The target is an ImmA/IrrE family metallo-endopeptidase from Xanthomonadaceae, possibly a single domain of it. Its site is formed mainly by strands and adjoining loops, and the binder is an antibody Fv, numbered sequentially along each chain. All structures and binding effects are computed rather than measured, and may be mistaken.

Target sequence: MDSYRRQQIEAKAQDMLNDAGVLALPINPMEIAKHLDIQVHAKPANSSGASGWLVRQGNDFAIIYATHIESPGFQNFSVAHELGHYCLDGHPEHIFKQSEQHASRGGFGSSDPIEREADYFASCLMMPKSLCKSIINKSGDGMAAVLSLAATCNTSLTAAALRYAEIGHLPTGFYNA

Starting design: VH: EVQLQQSGAELVKPGASVKLSCTASGFLIRDVDMHWVKQRPEKGLEWIGRINPKYGRLKYDPKFQDKATITADTSSNTAYLQLSSLTSEDTAVYYCAGIKNTNNQYWGQGTTLTVSS VL: DIQMTQSPASLSASVGETVTITCRASGNIYEFLAWYQQKQGKSPQLLVYNADELKDGVPSRFSGSGSGTQYSLKINSLQPEDFGSYYCQHFNILQSTFGGGTKLEIK

The predicted pose of the binder on its target:
């Protein structure tokens, strides 16, 4: 995914936060979904497999997240991932090609570009650069910063690690605020 | 004490309309989707449709699109099913259900509708 | 839309036997499948949700299984109270489709 596409996706995540009036950490993606009139449901005691689902019927949407992984941060990231599929251009056309329901697997590293875009959207939504700079600047070394980021943002440890690495490669203005 | 209480049995003539009610106690219908299900004698369960009472969003099975009208009144905590242009094929038990998620459901006791000339 | 094909439509069995009821979906339903028991004159009662999760209070002789398009309800060691009608349902919060039902009768 090139840097131009990354900027577009990050802008979409910021627009979603602004439209929902969300200005502080932690970001609650379930409340953002409710603001968009998207129902959010847990699938309790689920077997292994998918971490989230986006379901569409006409103009109605619902997000279901799996609870078999008992990490609230993982579950929050799964909901944010499905919000990416909801709002990113081209995603509904791709994921609903053969069905009105789409299953997503947790974690990063999918070979499908659409899934990588939704992961990046979720990372941007849960960990906005403007709100996360102080966490990274005050935490010292990388592992302490990653742990603090995951805890403060209430997201998965894997997502926090990847976001920390990405923020670390941005222009110095992000680190001085 | 969660329950859905449905209106009493109805006997109506062909061509008439009827409005069935389903009143919740112990929960607010604005917090669930309200569903309606038909069961004819010796037949299976047929989903009619649902309403999200908070936003008024509706969905019907295509077979019921021109037969059924689902409404809800959050102030009285009651969902309604109106059936129009009644025929003998509408003779059935009608259930309402309040659905929070896949494992948290409340069913009414059913209302028997008989359409007889 | 998803269609559910339930089989058999009717099944006769004796107390103590084990029976299996099946449902086939017209497309992948990702384990969004419920099983209901209905006694004559009563509303349907949820037995199994999410394909394999037993509703609280349901005896452990009931079990659900399946994935993709193929799902089953198994009833081990039938008891007299298990006779009645059984329905599968595809249900993913927004979409609902019932199978045709299975009448389980005492032999």
């Amino acid at each position: 995914m090139d840097s131009y596409r990354r900027q577009q996706i990050e802008a979409k995540a910021q627009d979603m936060l602004n439209d929902a009036g969300v200005l502080a950490l932690p970001i609650n993606p379930m409340e953002i979904a409710k603001h968009l009139d998207i129902q959010v449901h847990a699938k309790p005691a689920n077997s292994s497999g998918a971490s989230g689902w986006l379901v569409r019927q006409g103009n109605d949407f619902a997000i279901i997240y799996a609870t078999h992984i008992e990490s609230p941060g993982f579950q929050n990231f799964s909901v944010a991932h499905e919000l990416g599929h909801y709002c990113l251009d081209g995603h509904p056309e791709h994921i609903f090609k053969q069905s009105e329901q789409h299953a997503s697997r947790g974690g990063f590293g999918s070979s499908d570009p659409i899934e990588r875009e939704a992961d990046y959207f979720a990372s941007c939504l849960m960990m906005p650069k403007s709100l996360c700079k102080s966490i990274i600047n005050k935490s010292g070394d990388g592992m302490a910063a990653v742990l603090s980021l995951a805890a403060t943002c209430n997201t998965s440890l894997t997502a926090a690690a990847l976001r920390y690495a990405e923020i670390g490669h941005l222009p110095t203005g992000f680190y001085n605020a | 004490e969660v329950q859905l209480q449905q209106s009493g049995a109805e006997l109506v003539k062909p061509g008439a309309s009827v409005k069935l009610s389903c009143t919740a106690s112990g929960f607010l219908i604005r917090d669930v989707d309200m569903h309606w299900v038909k069961q004819r004698p010796e037949k299976g369960l047929e989903w009619i449709g649902r309403i999200n009472p908070k936003y008024g969003r509706l969905k019907y099975d295509p077979k019921f699109q021109d037969k059924a009208t689902i409404t809800a009144d959050t102030s009285s905590n009651t969902a309604y099913l109106q059936l129009s242009s009644l025929t003998s094929e509408d003779t059935a038990v009608y259930y309402c259900a309040g659905i929070k998620n896949t494992n948290n459901q409340y069913w009414g006791q059913g209302t028997t509708l008989t359409v007889s000339s | 839309d998803i269609q559910m094909t339930q089989s058999p439509a009717s099944l006769s069995a004796s107390v103590g036997e084990t029976v299996t009821i099946t449902c086939r979906a017209s497309g992948n339903i990702y384990e969004f499948l419920a099983w209901y028991q209905q006694k004559q004159g009563k509303s349907p009662q949820l037995l199994v949700y999410n394909a394999d999760e037993l509703k609280d209070g349901v005896p452990s002789r009931f079990s659900g299984s399946g994935s993709g398009t193929q799902y089953s309800l198994k009833i081990n060691s039938l008891q007299p109270e298990d006779f009645g009608s059984y329905y599968c349902q595809h249900f993913n919060i927004l979409q609902s489709t019932f199978g045709g039902g299975t009448k389980l009768e005492i032999k």

## Candidate 1

Light-chain Asn92 to Lys is predicted to bind far more weakly than the starting design, the current lead. Asn92 rests on target Val55 and hydrogen-bonds to target Gln101, whereas the variant has no reliable pose. A long, charged side chain probably cannot replace this compact amide.

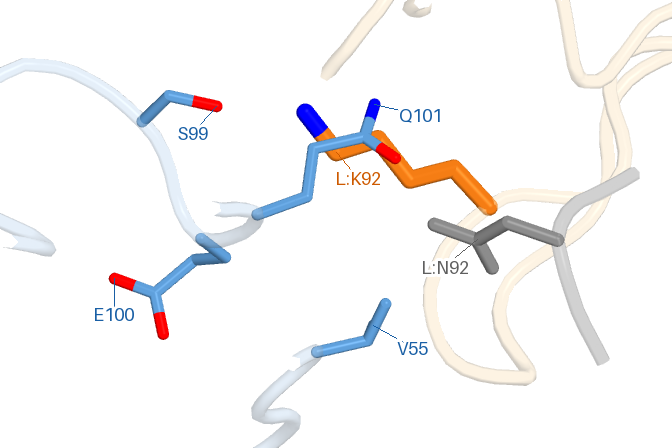
Light-chain Asn92 to Lys, overlaid on the earlier pose near target Val55 and Gln101, with the old side chain gray, the new one orange and target residues blue. Each close-up shows one of several predicted models, with close polar atoms joined by dashes; a bond that most other predictions lack is treated as absent in the text.

## Candidate 2

The light-chain Phe32 to Leu variant is expected to roughly keep the affinity of the current lead, which is retained. Phe32 lies against target Lys43, Trp53 and Ile64, while Leu meets target His41 and Ile64 in a different pose. A smaller hydrophobe thus seems tolerable, with rearrangement.

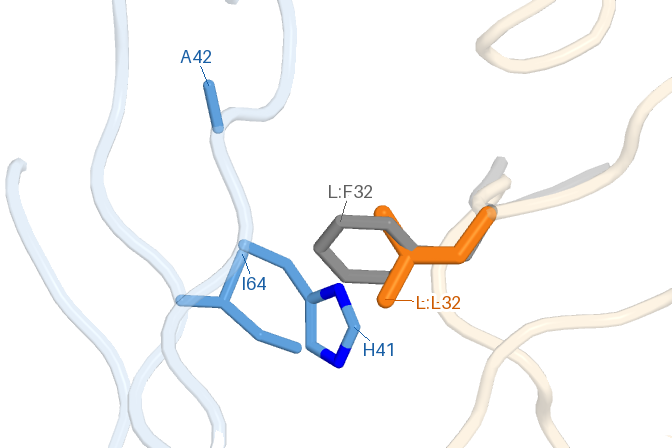
Light-chain Phe32 to Leu, shown in the new pose near target His41 and Ile64.

## Candidate 3

With light-chain Tyr30 to Ser, the modelled complex is much looser. Tyr30 covers target Trp53, Gln101 and Ala103 and makes a backbone hydrogen bond to target Lys43. The variant cannot be placed with confidence, plausibly because Ser lacks the ring's broad surface.

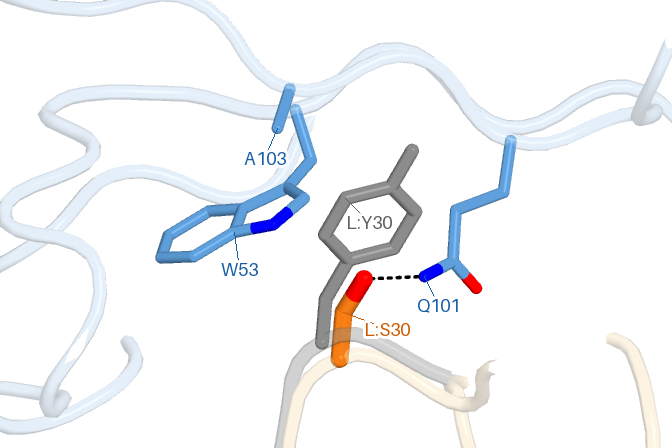
Light-chain Tyr30 to Ser, near target Trp53, Gln101 and Ala103.

## Candidate 4

Following light-chain Leu94 to Tyr, predicted binding worsens sharply. Leu94 nestles among target Val55, Arg56, Gln57, Asp60, Phe61 and Ala62. No dependable pose emerges with Tyr, whose rigid ring may be too bulky for this spot.

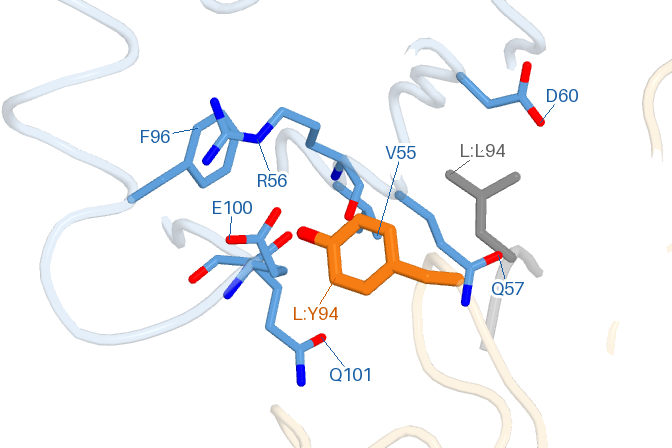
Light-chain Leu94 to Tyr, overlaid on the earlier pose near target Val55, Arg56 and Gln57.

## Candidate 5

With light-chain Ile29 to Tyr and Tyr30 to Thr, computed affinity decreases greatly and the pose becomes uncertain. Ile29 only grazes target Gln101, while Tyr30 covers the patch around target Trp53. A ring placed one position earlier apparently does not compensate, although the two effects cannot be separated.

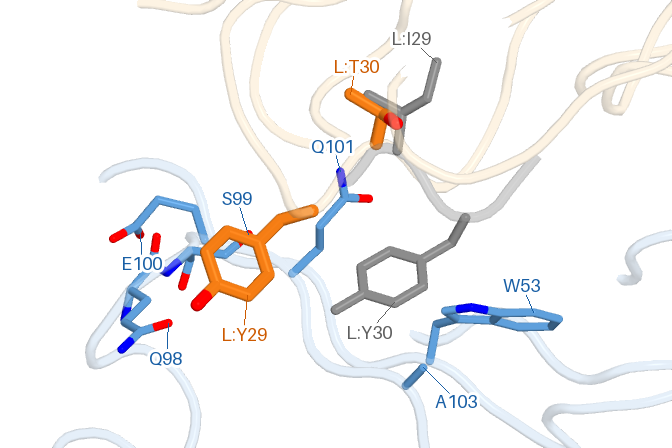
Light-chain Ile29 to Tyr and Tyr30 to Thr, overlaid on the earlier pose near target Trp53 and Gln101.

## Candidate 6

Light-chain Phe32 to Thr is predicted to be highly unfavorable for binding. No convincing pose replaces the one in which Phe32 meets target Lys43, Trp53 and Ile64. Since Leu is tolerated, Thr is probably too small or too polar.

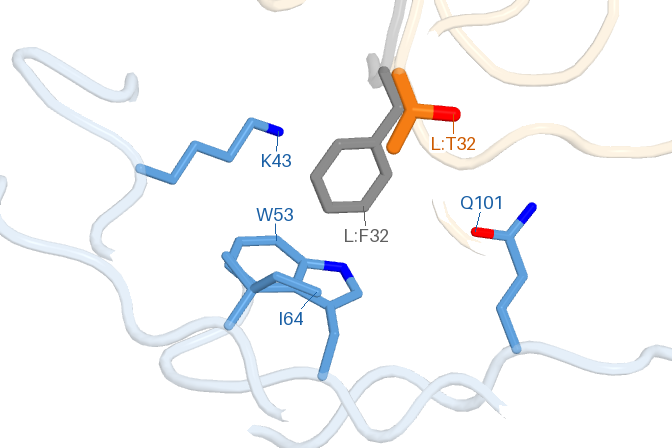
Light-chain Phe32 to Thr, overlaid on the earlier pose near target Lys43, Trp53 and Ile64.

## Candidate 7

The light-chain Leu94 to Phe variant shows far weaker predicted binding than the current lead. As with Tyr, the fit between target Val55 and Ala62 gives way to an unresolved pose. This points to the ring's size or shape, rather than the Tyr hydroxyl, as the difficulty.

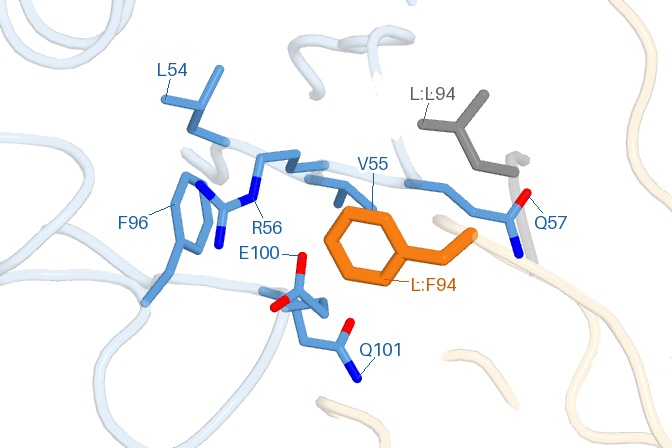
Light-chain Leu94 to Phe, overlaid on the earlier pose near target Val55, Arg56 and Gln57.

## Candidate 8

The variant with heavy-chain Tyr55 to Phe and Gln105 to Asn is expected to gain affinity, and becomes the current lead. Both rings at position 55 lie against target Asp37, and neither amide at position 105 makes lasting contact with the target. The contacts do not explain the gain, and neither substitution can be credited alone.

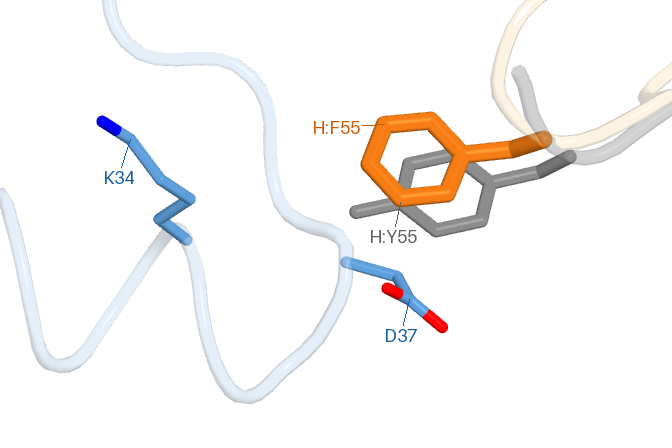
Heavy-chain Tyr55 to Phe, near target Lys34 and Asp37.

## Candidate 9

The complex bearing heavy-chain Arg50 to Thr is predicted to be much looser. Arg50 forms a salt bridge with target Asp60 and a hydrogen bond to target Gln57, and the short, neutral Thr engages neither. New contacts elsewhere, including a hydrogen bond from heavy-chain Lys59 to target Gln57, apparently cannot replace this charge pairing.

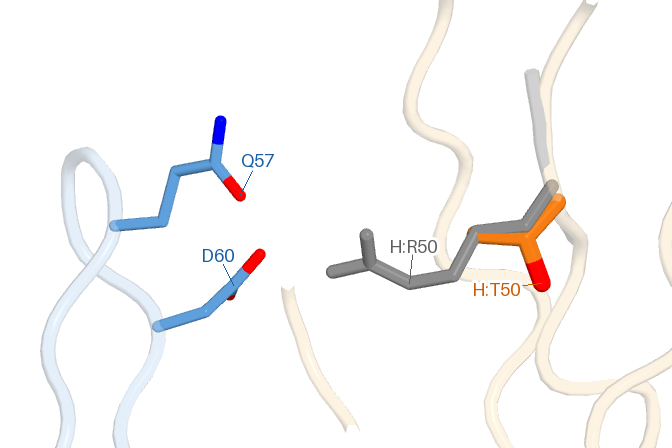
Heavy-chain Arg50 to Thr, near target Gln57 and Asp60.

## Candidate 10

After light-chain Tyr30 to Phe and Leu94 to Met, modelled binding worsens greatly. The pose shifts: Phe30 leaves target Trp53 and Ala103 for Val55 while keeping Gln101, and Met94 retains only target Asp60. Heavy-chain Arg50 also loses its salt bridge and hydrogen bond. Even conservative substitutions seem able to displace the interface when combined.

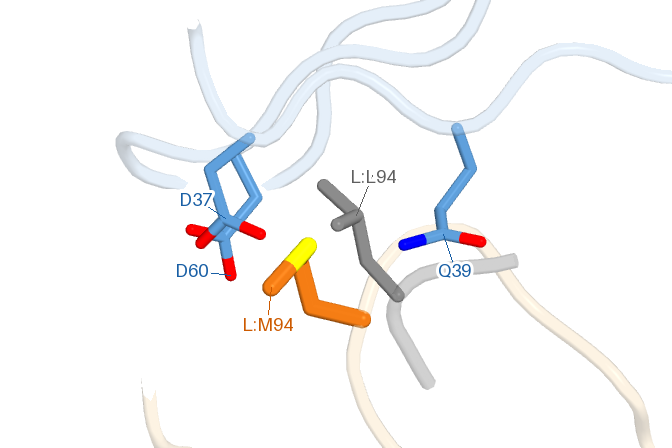
Light-chain Leu94 to Met, shown in the new pose near target Asp37, Gln39 and Asp60.

## Candidate 11

Following light-chain Tyr30 to Phe and Leu94 to Phe, predicted affinity decreases steeply. Both rings keep their predecessors' packing partners, but the backbone hydrogen bond to target Lys43 disappears, as do the bonds from light-chain His90 and Asn92 to target Gln101. Accommodating Phe94, already unfavorable alone, may distort its loop.

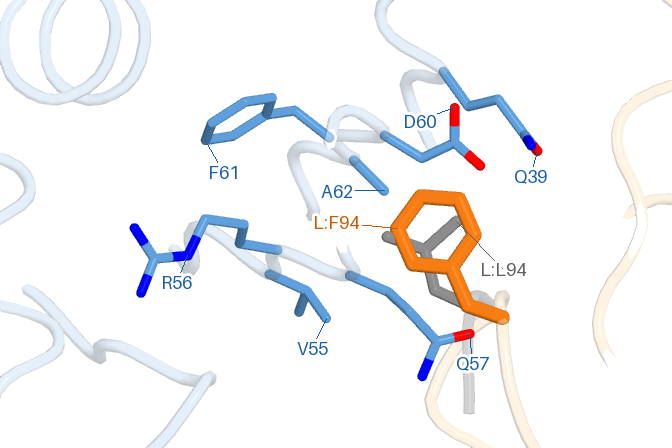
Light-chain Leu94 to Phe, near target Val55, Gln57 and Ala62.

## Candidate 12

Light-chain Glu53 to Leu is computed to be favorable for binding and is carried forward. Glu53 lies against target Ala45, whereas Leu settles on the neighboring Pro44. A hydrophobic side chain probably suits this nonpolar stretch of loop better than a carboxylate.

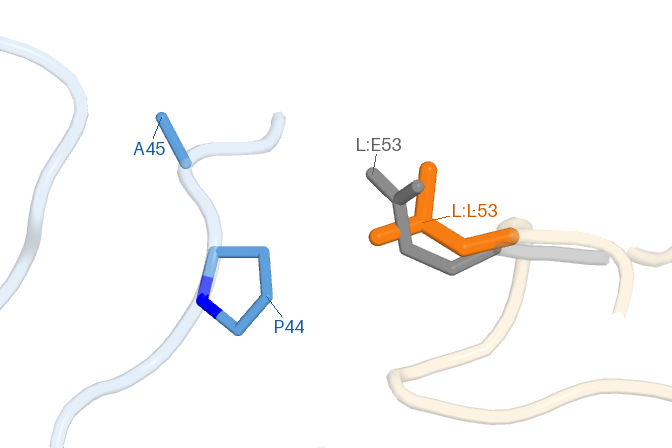
Light-chain Glu53 to Leu, near target Pro44 and Ala45.

## Candidate 13

With light-chain Tyr30 to Trp and Phe32 to Leu, predicted binding is far weaker than that of the current lead. Both original rings contact target Trp53, and the variant yields no trustworthy pose. Leu32 alone is tolerated in the starting design, so the larger Trp30, or the combination, is the likelier cause.

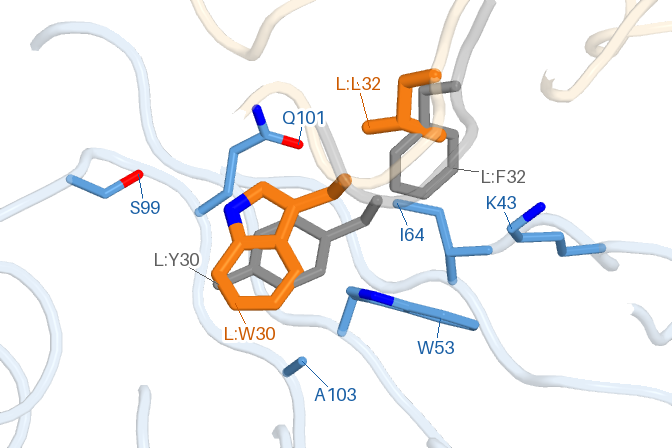
Light-chain Tyr30 to Trp and Phe32 to Leu, overlaid on the earlier pose near target Lys43, Trp53 and Ile64.

## Candidate 14

The heavy-chain Thr102 to Phe variant is expected to gain affinity, and becomes the current lead. Thr102 merely brushes target Ala42, while Phe reaches target Ile64, a contact that light-chain Ile93 gives up. Heavy-chain Arg57 also comes to rest on target Asp60. The ring plausibly buries more hydrophobic surface.

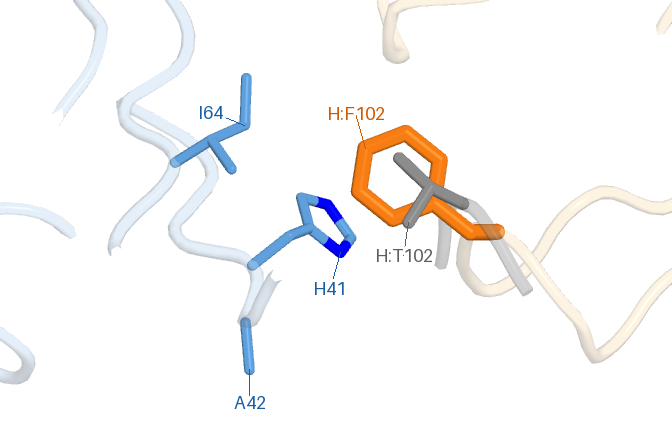
Heavy-chain Thr102 to Phe, near target His41, Ala42 and Ile64.

## Candidate 15

With heavy-chain Phe102 to Val, the modelled complex is looser, and Phe is retained. Like Thr, Val only skims target Ala42, and new hydrogen bonds elsewhere to target His41, Lys43 and Pro44 do not offset the change. Hydrophobicity seems insufficient without the reach to target Ile64.

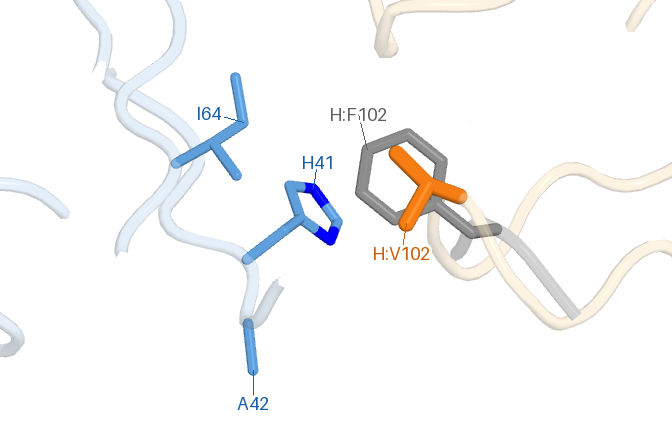
Heavy-chain Phe102 to Val, near target His41, Ala42 and Ile64.

## Candidate 16

After light-chain Ile93 to Leu, predicted binding worsens. Both isomers contact target His41, but Leu trades target Ala62 for Ile64. The altered branching may leave Ala62 less covered while duplicating a contact that heavy-chain Phe102 supplies in the current lead.

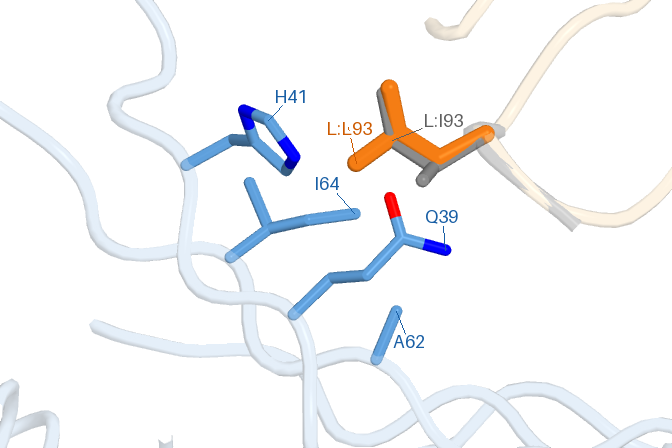
Light-chain Ile93 to Leu, near target His41, Ala62 and Ile64.

## Candidate 17

With light-chain His90 to Leu and Gln95 to Asp, computed affinity decreases relative to the current lead. His90 hydrogen-bonds to target Gln101, which Leu cannot do. Gln95 bonds to the backbone of target Arg56, whereas Asp scarcely reaches target Gln57. Either loss may outweigh a new backbone hydrogen bond from light-chain Leu94 to target Gln57.

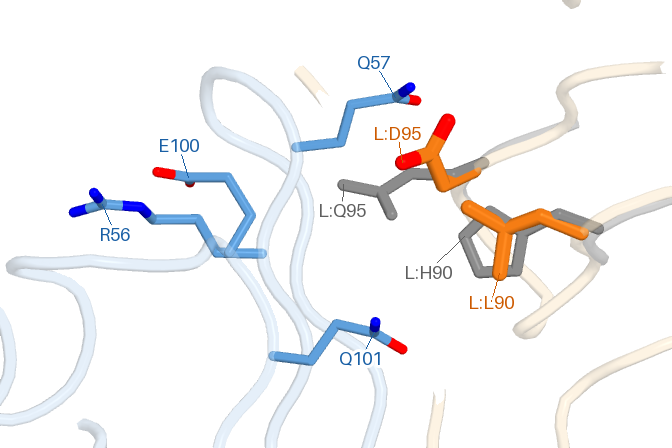
Light-chain His90 to Leu and Gln95 to Asp, near target Arg56, Gln57 and Gln101.

## Final design

The best design overall is candidate 14, which carries heavy-chain Tyr55 to Phe, Thr102 to Phe and Gln105 to Asn, with light-chain Glu53 to Leu. It is predicted to bind far better than the starting design, through a confidently modelled interface.

Final sequence: VH: EVQLQQSGAELVKPGASVKLSCTASGFLIRDVDMHWVKQRPEKGLEWIGRINPKFGRLKYDPKFQDKATITADTSSNTAYLQLSSLTSEDTAVYYCAGIKNFNNNYWGQGTTLTVSS VL: DIQMTQSPASLSASVGETVTITCRASGNIYEFLAWYQQKQGKSPQLLVYNADLLKDGVPSRFSGSGSGTQYSLKINSLQPEDFGSYYCQHFNILQSTFGGGTKLEIK

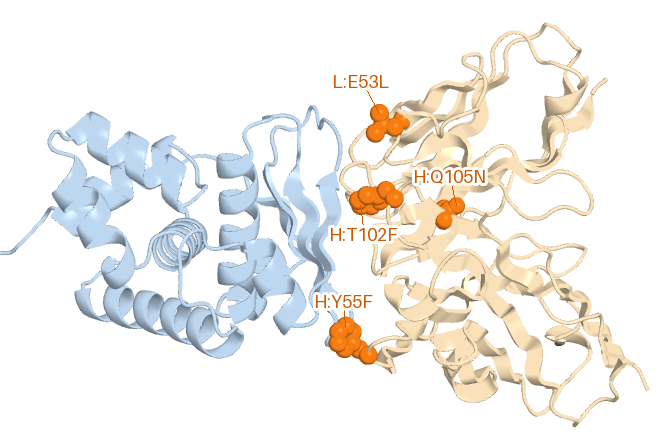
The final complex, with the target pale blue, the binder pale orange and side chains that differ from the start as orange spheres.

The predictions favor a closely fitted light-chain core: Tyr30 over target Trp53, a sizable hydrophobe at position 32, Ile93 against target His41 and Ala62, and Leu94 beside target Val55. Around it, they favor keeping light-chain His90 and Asn92 as hydrogen-bond partners for target Gln101, light-chain Gln95 for the target Arg56 backbone, and positively charged heavy-chain Arg50 opposite target Asp60. Predicted gains come from hydrophobes that reach nonpolar surface, namely light-chain Leu53 at target Pro44 and heavy-chain Phe102 at target Ile64.

They disfavor small polar residues at light-chain positions 30 and 32, Lys at light-chain 92, aromatic rings at light-chain 94, and short side chains at heavy-chain 50 and 102.